# Side-chain swaps in a minibinder for a YprB domain protein

The target is an archaeal YprB ribonuclease H-like domain-containing protein.

Target sequence: MAARIVVLDIETTSLEADAGILVGVGLMSDAGRGEYLEARRTSEEKSLLSKLVRRLESYDVMVTWNGRGFDIPFLTTRLMKHEIDPRPFLRKPHIDLADAVKNRLRLTFTYLDHVCDFFQIERKKGPMGLDVPHLYVRSLEGDRKASASIREHCLDDLRATRQVFLKLKPLVEQQLEYAQGQA

Starting binder sequence: SAEEILASLSEERLDVLMSMSNVESMKESVAIIADKNKVPGVTEEDVDRVVEIVLEKRREAKQ

A model of the two together, with the target as the first chain:
């Protein structure tokens, strides 16, 4: 039986989890079926985290881009803040694709957009990076376009990360087999 | 005025503003909140004053 894969990406108001608030979580299966979970108000962060933990039970391994350095510690910090047991989340096997690229490929640069260019994976790009904290303020003020922009940014990153995963799959097969054995 | 903008800030909006690392984004956010709440006669100085107060509150919360 193949491991059930989920690509994970988060949107936040800050890089530091004690200062920041979780805005949303994107999940995408290895088949490309995407889902976006949102905290429409800051008071919904706890329920968003609880829902995430439940959704992850359907999967055997999390796949991220730089999640070891950001997504995982951010989510762990927010789980702890809300007194949600982080152990089911922390025990779930995790493959960080940025690590795989840095350790198994010899590229000029190893940031996501460069890796996507190398593999000819299409990205949506604005002229500047997305200002998630400001868009979240606009969303709280009723701007549904701002909310949709955050969602679409997250889903685009998920699609790109999934495509990178598919290209790197031969390089992470041992980790996938381990995750299948842990299921 | 700055006071009127501050009076329109819910705890939720203040929490989000305090989480922001980009001051220019914070200014734009304060301006949007003021506009949505129909605060009259808002100047750039009013927004700057509110941002300064938010940053001061953030520093105090860290102590």
């Amino acid at each position: 039986m193949a491991a059930r894969i989920v690509v994970l990406d988060i949107e936040t108001t800050s890089l530091e989890a004690d200062a920041g608030i979780l805005v949303g979580v994107g999940l995408m299966s290895d088949a490309g079926r995407g889902e976006y979970l949102e905290a429409r108000r800051t008071s919904e962060e706890k329920s968003l985290l609880s829902k995430l933990v439940r959704r992850l039970e359907s999967y055997d391994v999390m796949v991220t881009w730089n999640g070891r350095g950001f997504d995982i510690p951010f989510l762990t910090t927010r789980l702890m803040k809300h007194e949600i047991d982080p152990r089911p989340f922390l025990r779930k096997p995790h493959i960080d694709l940025a690590d795989a690229v840095k350790n198994r490929l010899r590229l000029t640069f190893t940031y996501l957009d460069h890796v996507c260019d190398f593999f000819q994976i299409e990205r949506k790009k604005g002229p500047m990076g997305l200002d998630v904290p400001h868009l979240y303020v606009r969303s709280l003020e009723g701007d549904r376009k701002a909310s949709a922009s955050i969602r679409e940014h997250c889903l685009d990153d998920l699609r790109a990360t999934r495509q990178v995963f598919l290209k790197l799959k031969p390089l992470v097969e041992q980790q996938l087999e381990y995750a299948q054995g842990q299921a | 005025s700055a006071e009127e903008i501050l009076a329109s800030l819910s705890e939720e909006r203040l929490d989000v503003l305090m989480s922001m690392s980009n001051v220019e984004s914070m200014k734009e956010s304060v301006a949007i909140i003021a506009d949505k709440n129909k605060v009259p006669g808002v100047t750039e100085e009013d927004v700057d004053r509110v941002v300064e107060i938010v940053l001061e509150k953030r520093r105090e919360a860290k102590q």

All structures and changes in binding described here come from prediction, not measurement.

## 1. V16Q

V16Q is computed to be unfavorable, so the start remains the working design. Binder Val16, in helix 2, rests against target Tyr136 and Val137. With glutamine the binder cannot be placed reliably, which suggests that a polar amide suits this hydrophobic patch poorly.

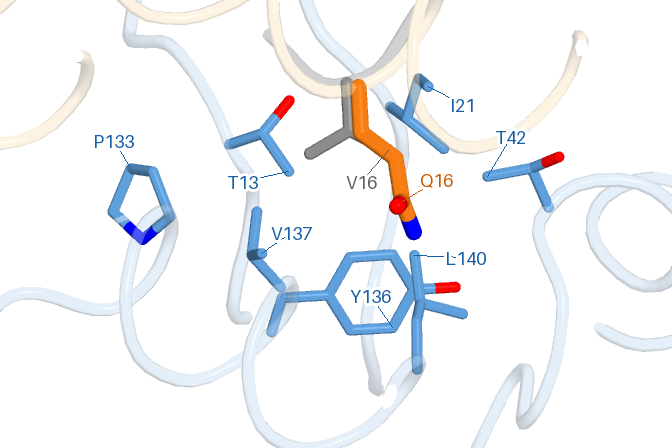
V16Q overlaid on the earlier pose near target Tyr136 and Val137, with the old side chain gray, the new one orange and target residues blue. Each close-up shows one of several predicted models, with close polar atoms joined by dashes; the text counts only contacts that most of the models share.

## 2. I32F

With I32F, predicted affinity increases greatly, and the swap enters the working design. In binder helix 3, Ile32 touches target Arg138, while phenylalanine also reaches Glu141. The broad ring probably covers more of their aliphatic stems. Elsewhere, binder Arg13 is no longer near the like-charged target Arg41, and binder Met20 leaves target His134.

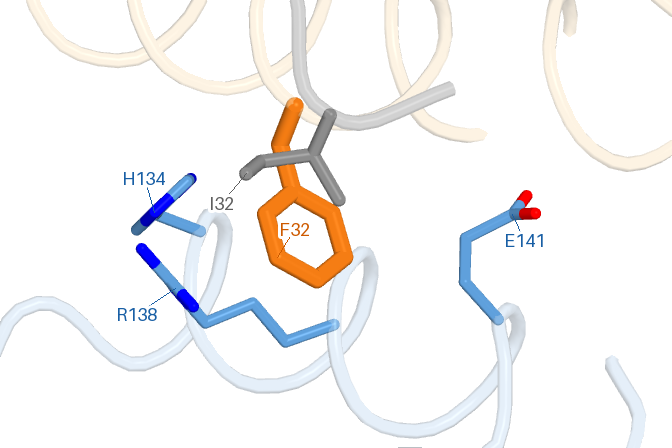
I32F beside target His134, Arg138 and Glu141.

## 3. F32D

F32D is computed to be strongly unfavorable. Aspartate gives up the packing against target Arg138 and Glu141. It hydrogen-bonds to target His134, but binder Ser29 loses its own bond there. Packing is apparently sacrificed for a mere exchange of partners, and the binder keeps Phe32.

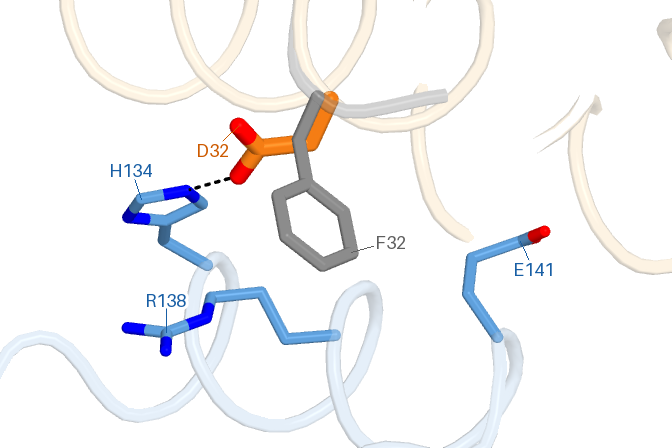
F32D with target His134, Arg138 and Glu141.

## 4. R13N

R13N leaves predicted affinity about the same and is not adopted. In helix 2, binder Arg13's salt bridge to target Glu141 becomes a hydrogen bond. Binder Lys36 gains a bond to that glutamate's backbone, while binder Ile33 loses contact with it. A positive charge seems dispensable here.

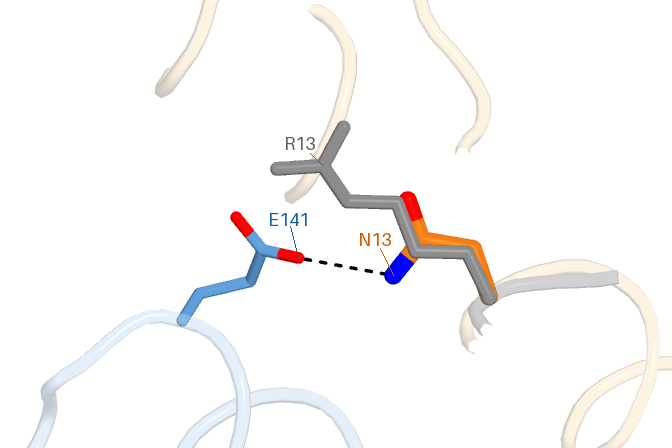
R13N beside target Glu141.

## 5. S25N

Predicted affinity decreases sharply with S25N. Binder Ser25, in helix 3, hydrogen-bonds to target Asp131. Asparagine keeps that bond and adds packing, but binder Val16 loses target Val137, and binder Glu28 moves away from Asp131. The larger side chain may push the binder out of position, so serine stays.

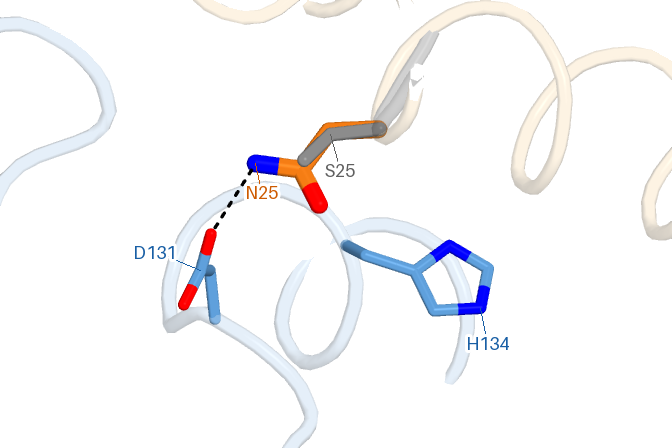
S25N near target Asp131 and His134.

## 6. R13K

R13K is computed to be unfavorable, and the binder retains Arg13. Lysine preserves the salt bridge to target Glu141 and also packs against it. These contacts do not explain why it fares worse when neutral asparagine is tolerated.

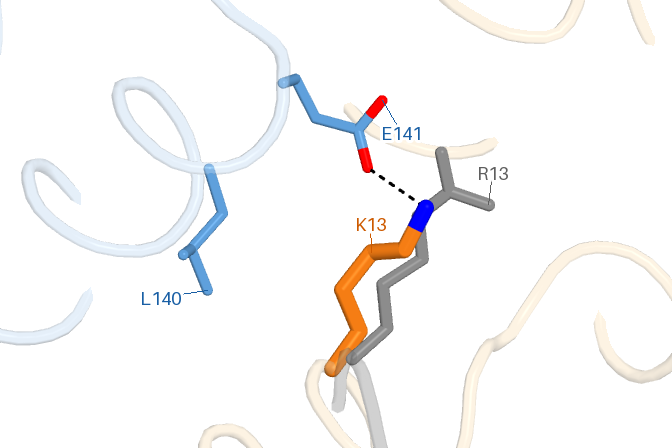
R13K with target Leu140 and Glu141.

## 7. E28F

E28F brings a large decrease in predicted affinity and is dropped. Binder Glu28, in helix 3, lies near target Asp131, another negative charge. Phenylalanine would remove that repulsion, yet this design has no dependable bound arrangement, leaving the cause unclear.

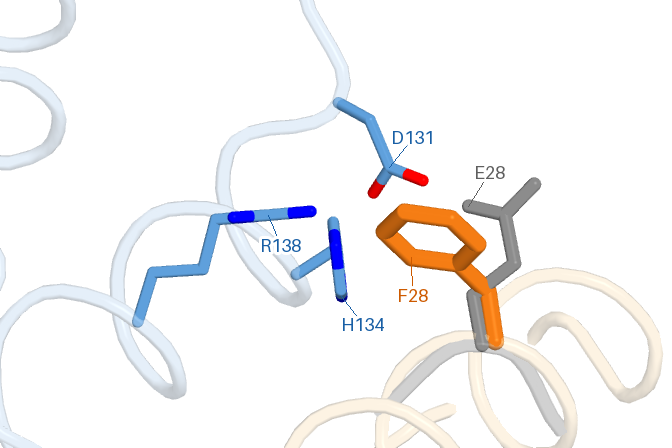
E28F overlaid on the earlier pose near target Asp131, His134 and Arg138.

## 8. K36G

Predicted affinity decreases with K36G, so lysine stays. Binder Lys36, in helix 3, only grazes target Glu141, and glycine makes no lasting contact. Binder Arg13 gains a bond to the target's Leu140 backbone but approaches its positive Arg41. Glycine's flexibility may also weaken the helix.

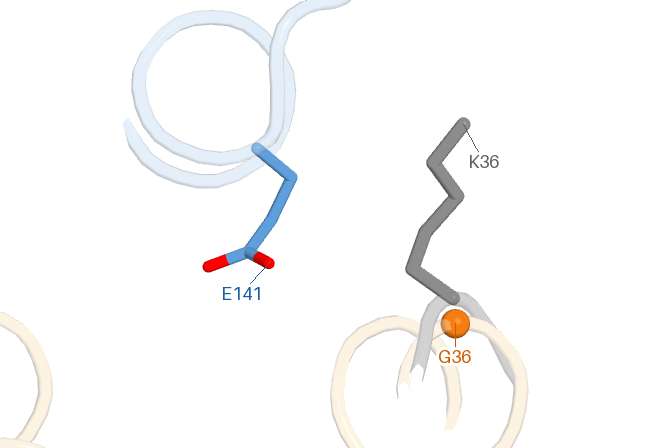
K36G beside target Glu141.

## 9. I33H

I33H is computed to be highly unfavorable and is set aside. Binder Ile33, in helix 3, lies against target Val137 and Glu141. Histidine still touches Glu141 and hydrogen-bonds to it, as binder Asn37 now does, but loses Val137. Binder Arg13 shifts as it does with K36G. The added polar bonds seem a poor substitute for hydrophobic contact.

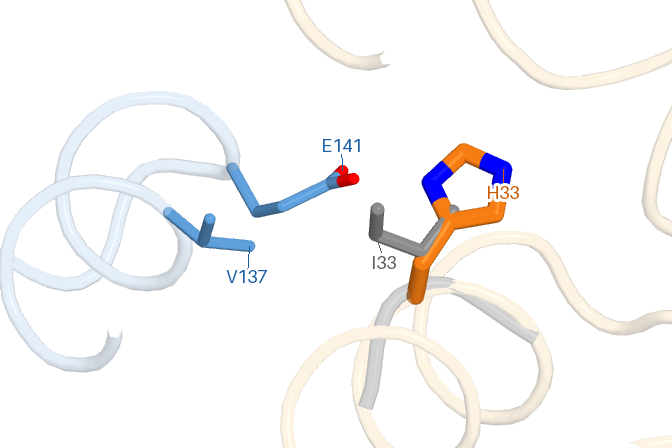
I33H with target Val137 and Glu141.

## 10. K36Y

With K36Y, predicted affinity decreases steeply. Lysine's light touch on target Glu141 gives way to a complex too uncertain to interpret. Taken with the glycine result, this hints that a helix-friendly, positive side chain suits the spot. The binder keeps Lys36.

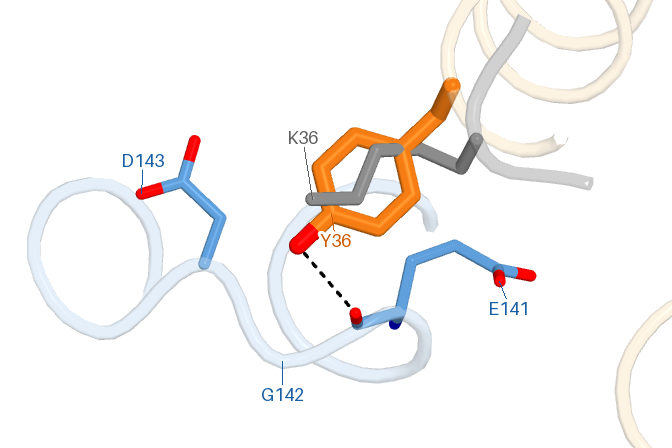
K36Y near target Glu141, Gly142 and Asp143.

## 11. M20L

M20L is computed to be strongly unfavorable, so methionine remains. From a binder loop, Met20 contacts target Pro133, and leucine adds Thr13. Binder Val16 and Ser19 gain target Leu140 and Ile21 respectively, while binder Glu12 loses Leu140. The branched shape may disturb the fit, but the contacts do not account for so large a penalty.

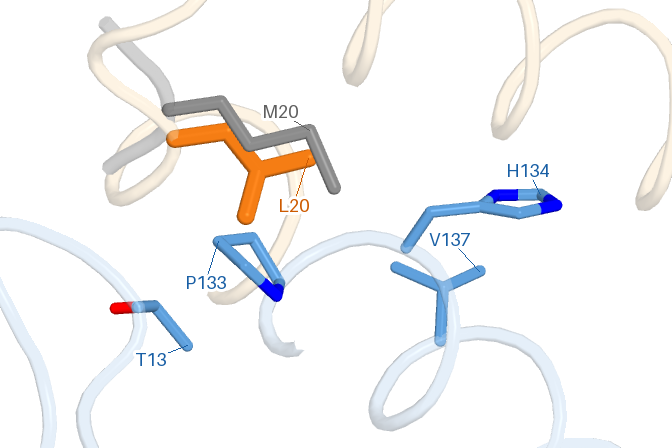
M20L among target Thr13, Pro133, His134 and Val137.

## 12. I33K

Predicted affinity decreases greatly with I33K, and isoleucine is retained. Binder Ile33 covers target Val137 and Glu141, whereas the lysine design finds no trustworthy placement. Although lysine could in principle pair with the glutamate, both swaps here suggest that nonpolar contact with the valine matters more.

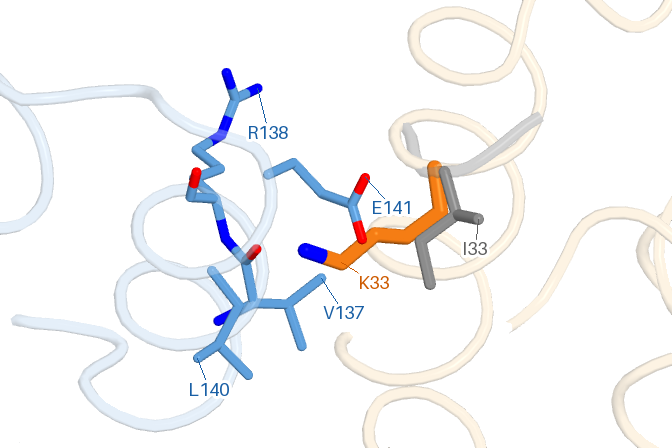
I33K overlaid on the earlier pose near target Val137 and Glu141.

## 13. N37Y

N37Y is computed to be unfavorable and is not kept. Binder Asn37, in helix 3, just brushes target Glu141. Tyrosine packs against that residue and hydrogen-bonds to it, but binder Ile33 loses its contact there. The ring may be displacing a neighbor.

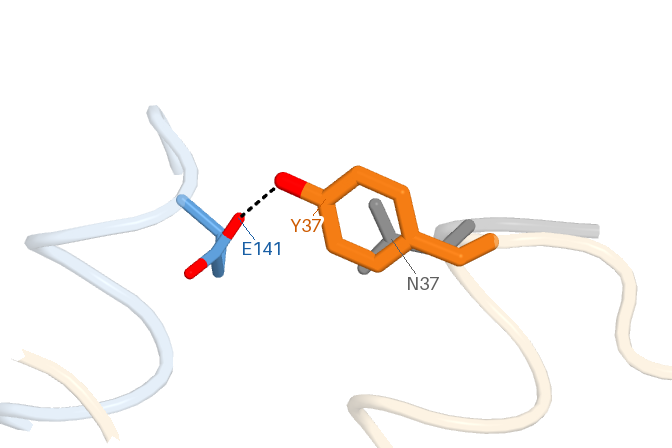
N37Y beside target Glu141.

## 14. S21D

Predicted affinity increases with S21D, which joins the working design. Binder Ser21, in a loop, has no consistent partner. Aspartate nestles against target Ser14 and hydrogen-bonds both to it and to the backbone of target Leu15. A carboxylate is a good acceptor and plausibly ties the two loops together.

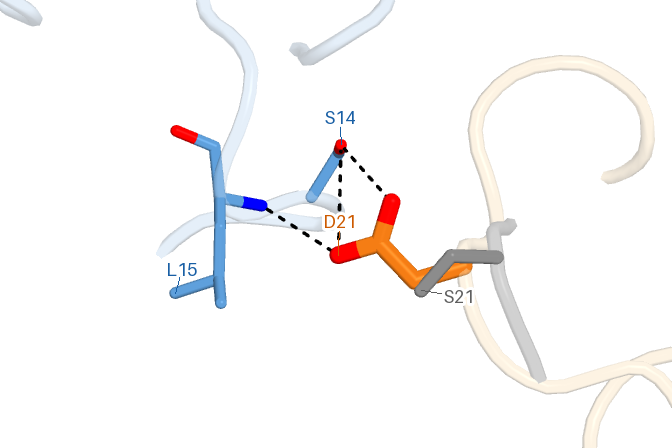
S21D with target Ser14 and Leu15.

## 15. E12I

E12I is computed to be very unfavorable, so glutamate stays. Binder Glu12, in helix 2, forms a salt bridge with target Arg41, hydrogen-bonds to the side chain and backbone of target Thr42, and packs against Thr42 and Leu140. Isoleucine cannot supply those polar bonds, which probably explains why the binder's placement becomes uncertain.

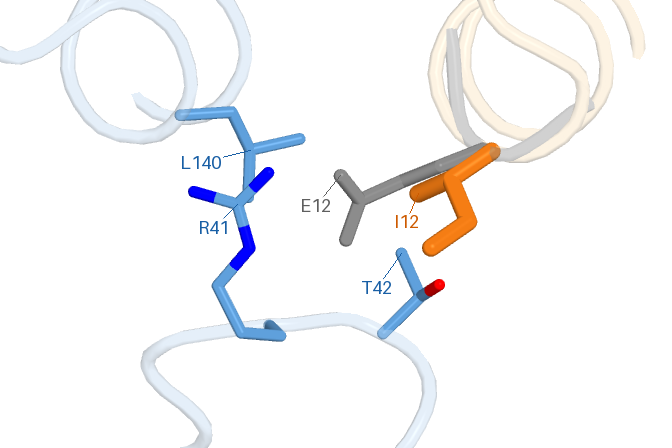
E12I overlaid on the earlier pose near target Arg41, Thr42 and Leu140.

## 16. K62L

K62L is computed to be favorable and is carried forward. In helix 4, binder Lys62 makes no stable contact, while leucine settles against target Asp18 and Ala19. Binder Val16 gains target Leu140 and binder Ser19 gains target Gly20 and Ile21, although binder Ile33 loses target Glu141. A nonpolar side chain seems to seat the binder more snugly on this target loop.

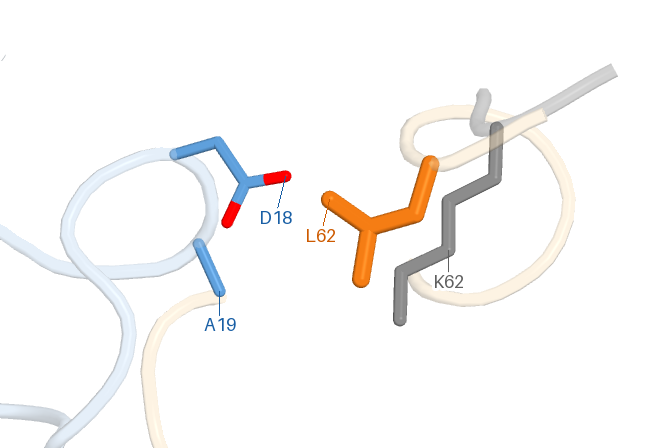
K62L beside target Asp18 and Ala19.

## 17. R58P

With R58P, predicted affinity decreases sharply, and arginine is kept. Binder Arg58 skims target Ser14 and Ala19, and proline holds neither. Binder Val16 also loses target Val137 and Leu140, and binder Ser19 loses target Gly20. Lacking a backbone NH, proline likely distorts helix 4, with effects across the interface.

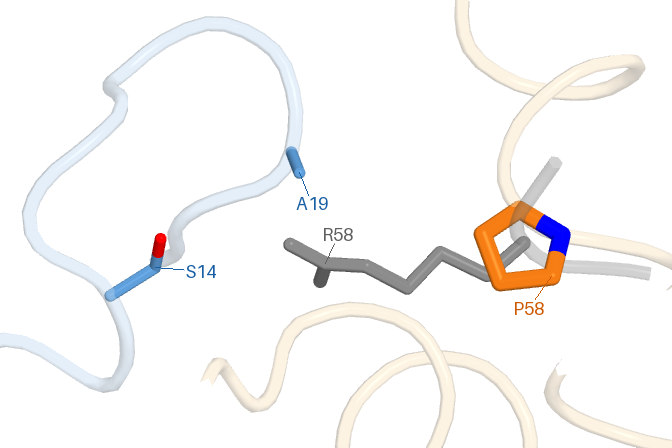
R58P near target Ser14 and Ala19.

## 18. E12I

E12I, now made in the working design containing Leu62, is again computed to be very unfavorable and is discarded. Binder Glu12's bonds to target Arg41 and Thr42 are removed, and no reliable complex emerges. The added helix 4 packing apparently cannot compensate.

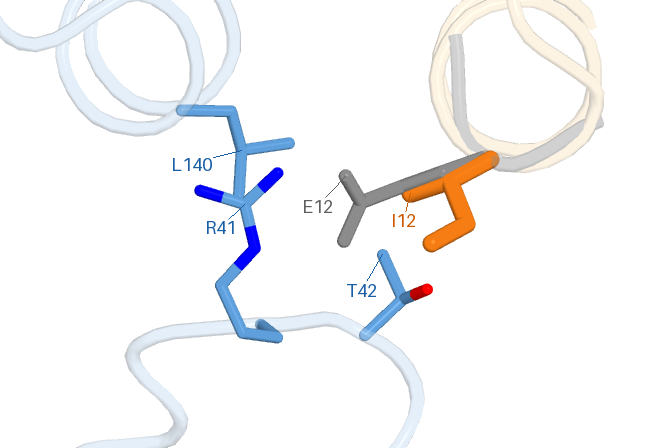
E12I overlaid on the earlier pose beside target Arg41, Thr42 and Leu140.

## What the predictions favor

The best design is I32F/S21D/K62L, with predicted affinity far above that of the start.

Final sequence: SAEEILASLSEERLDVLMSMDNVESMKESVAFIADKNKVPGVTEEDVDRVVEIVLEKRREALQ

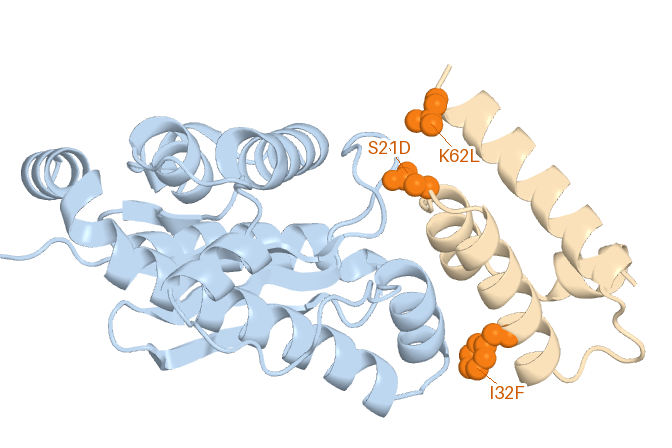
The final complex, with the target pale blue, the binder pale orange and side chains that differ from the start as orange spheres.

Along the target helix from Pro133 to Glu141, the predictions favor nonpolar binder side chains of particular shapes: Val16, Met20, Ile33 and the aromatic Phe32. Against the target's loops, they favor binder carboxylates at position 12, for target Arg41 and Thr42, and at 21, for target Ser14 and Leu15. The binder's small Ser25 suits target Asp131, and its Leu62 suits target Asp18 and Ala19. Binder position 13 accepts arginine or asparagine better than lysine.

The predictions disfavor polar or charged replacements at binder positions 16, 32 and 33, glycine at 36 or proline at 58 within helices, and aromatic rings at 28, 36 and 37. Even conservative swaps that add contacts, such as S25N and M20L, can carry large computed penalties, so each new contact is best weighed against what its neighbors lose.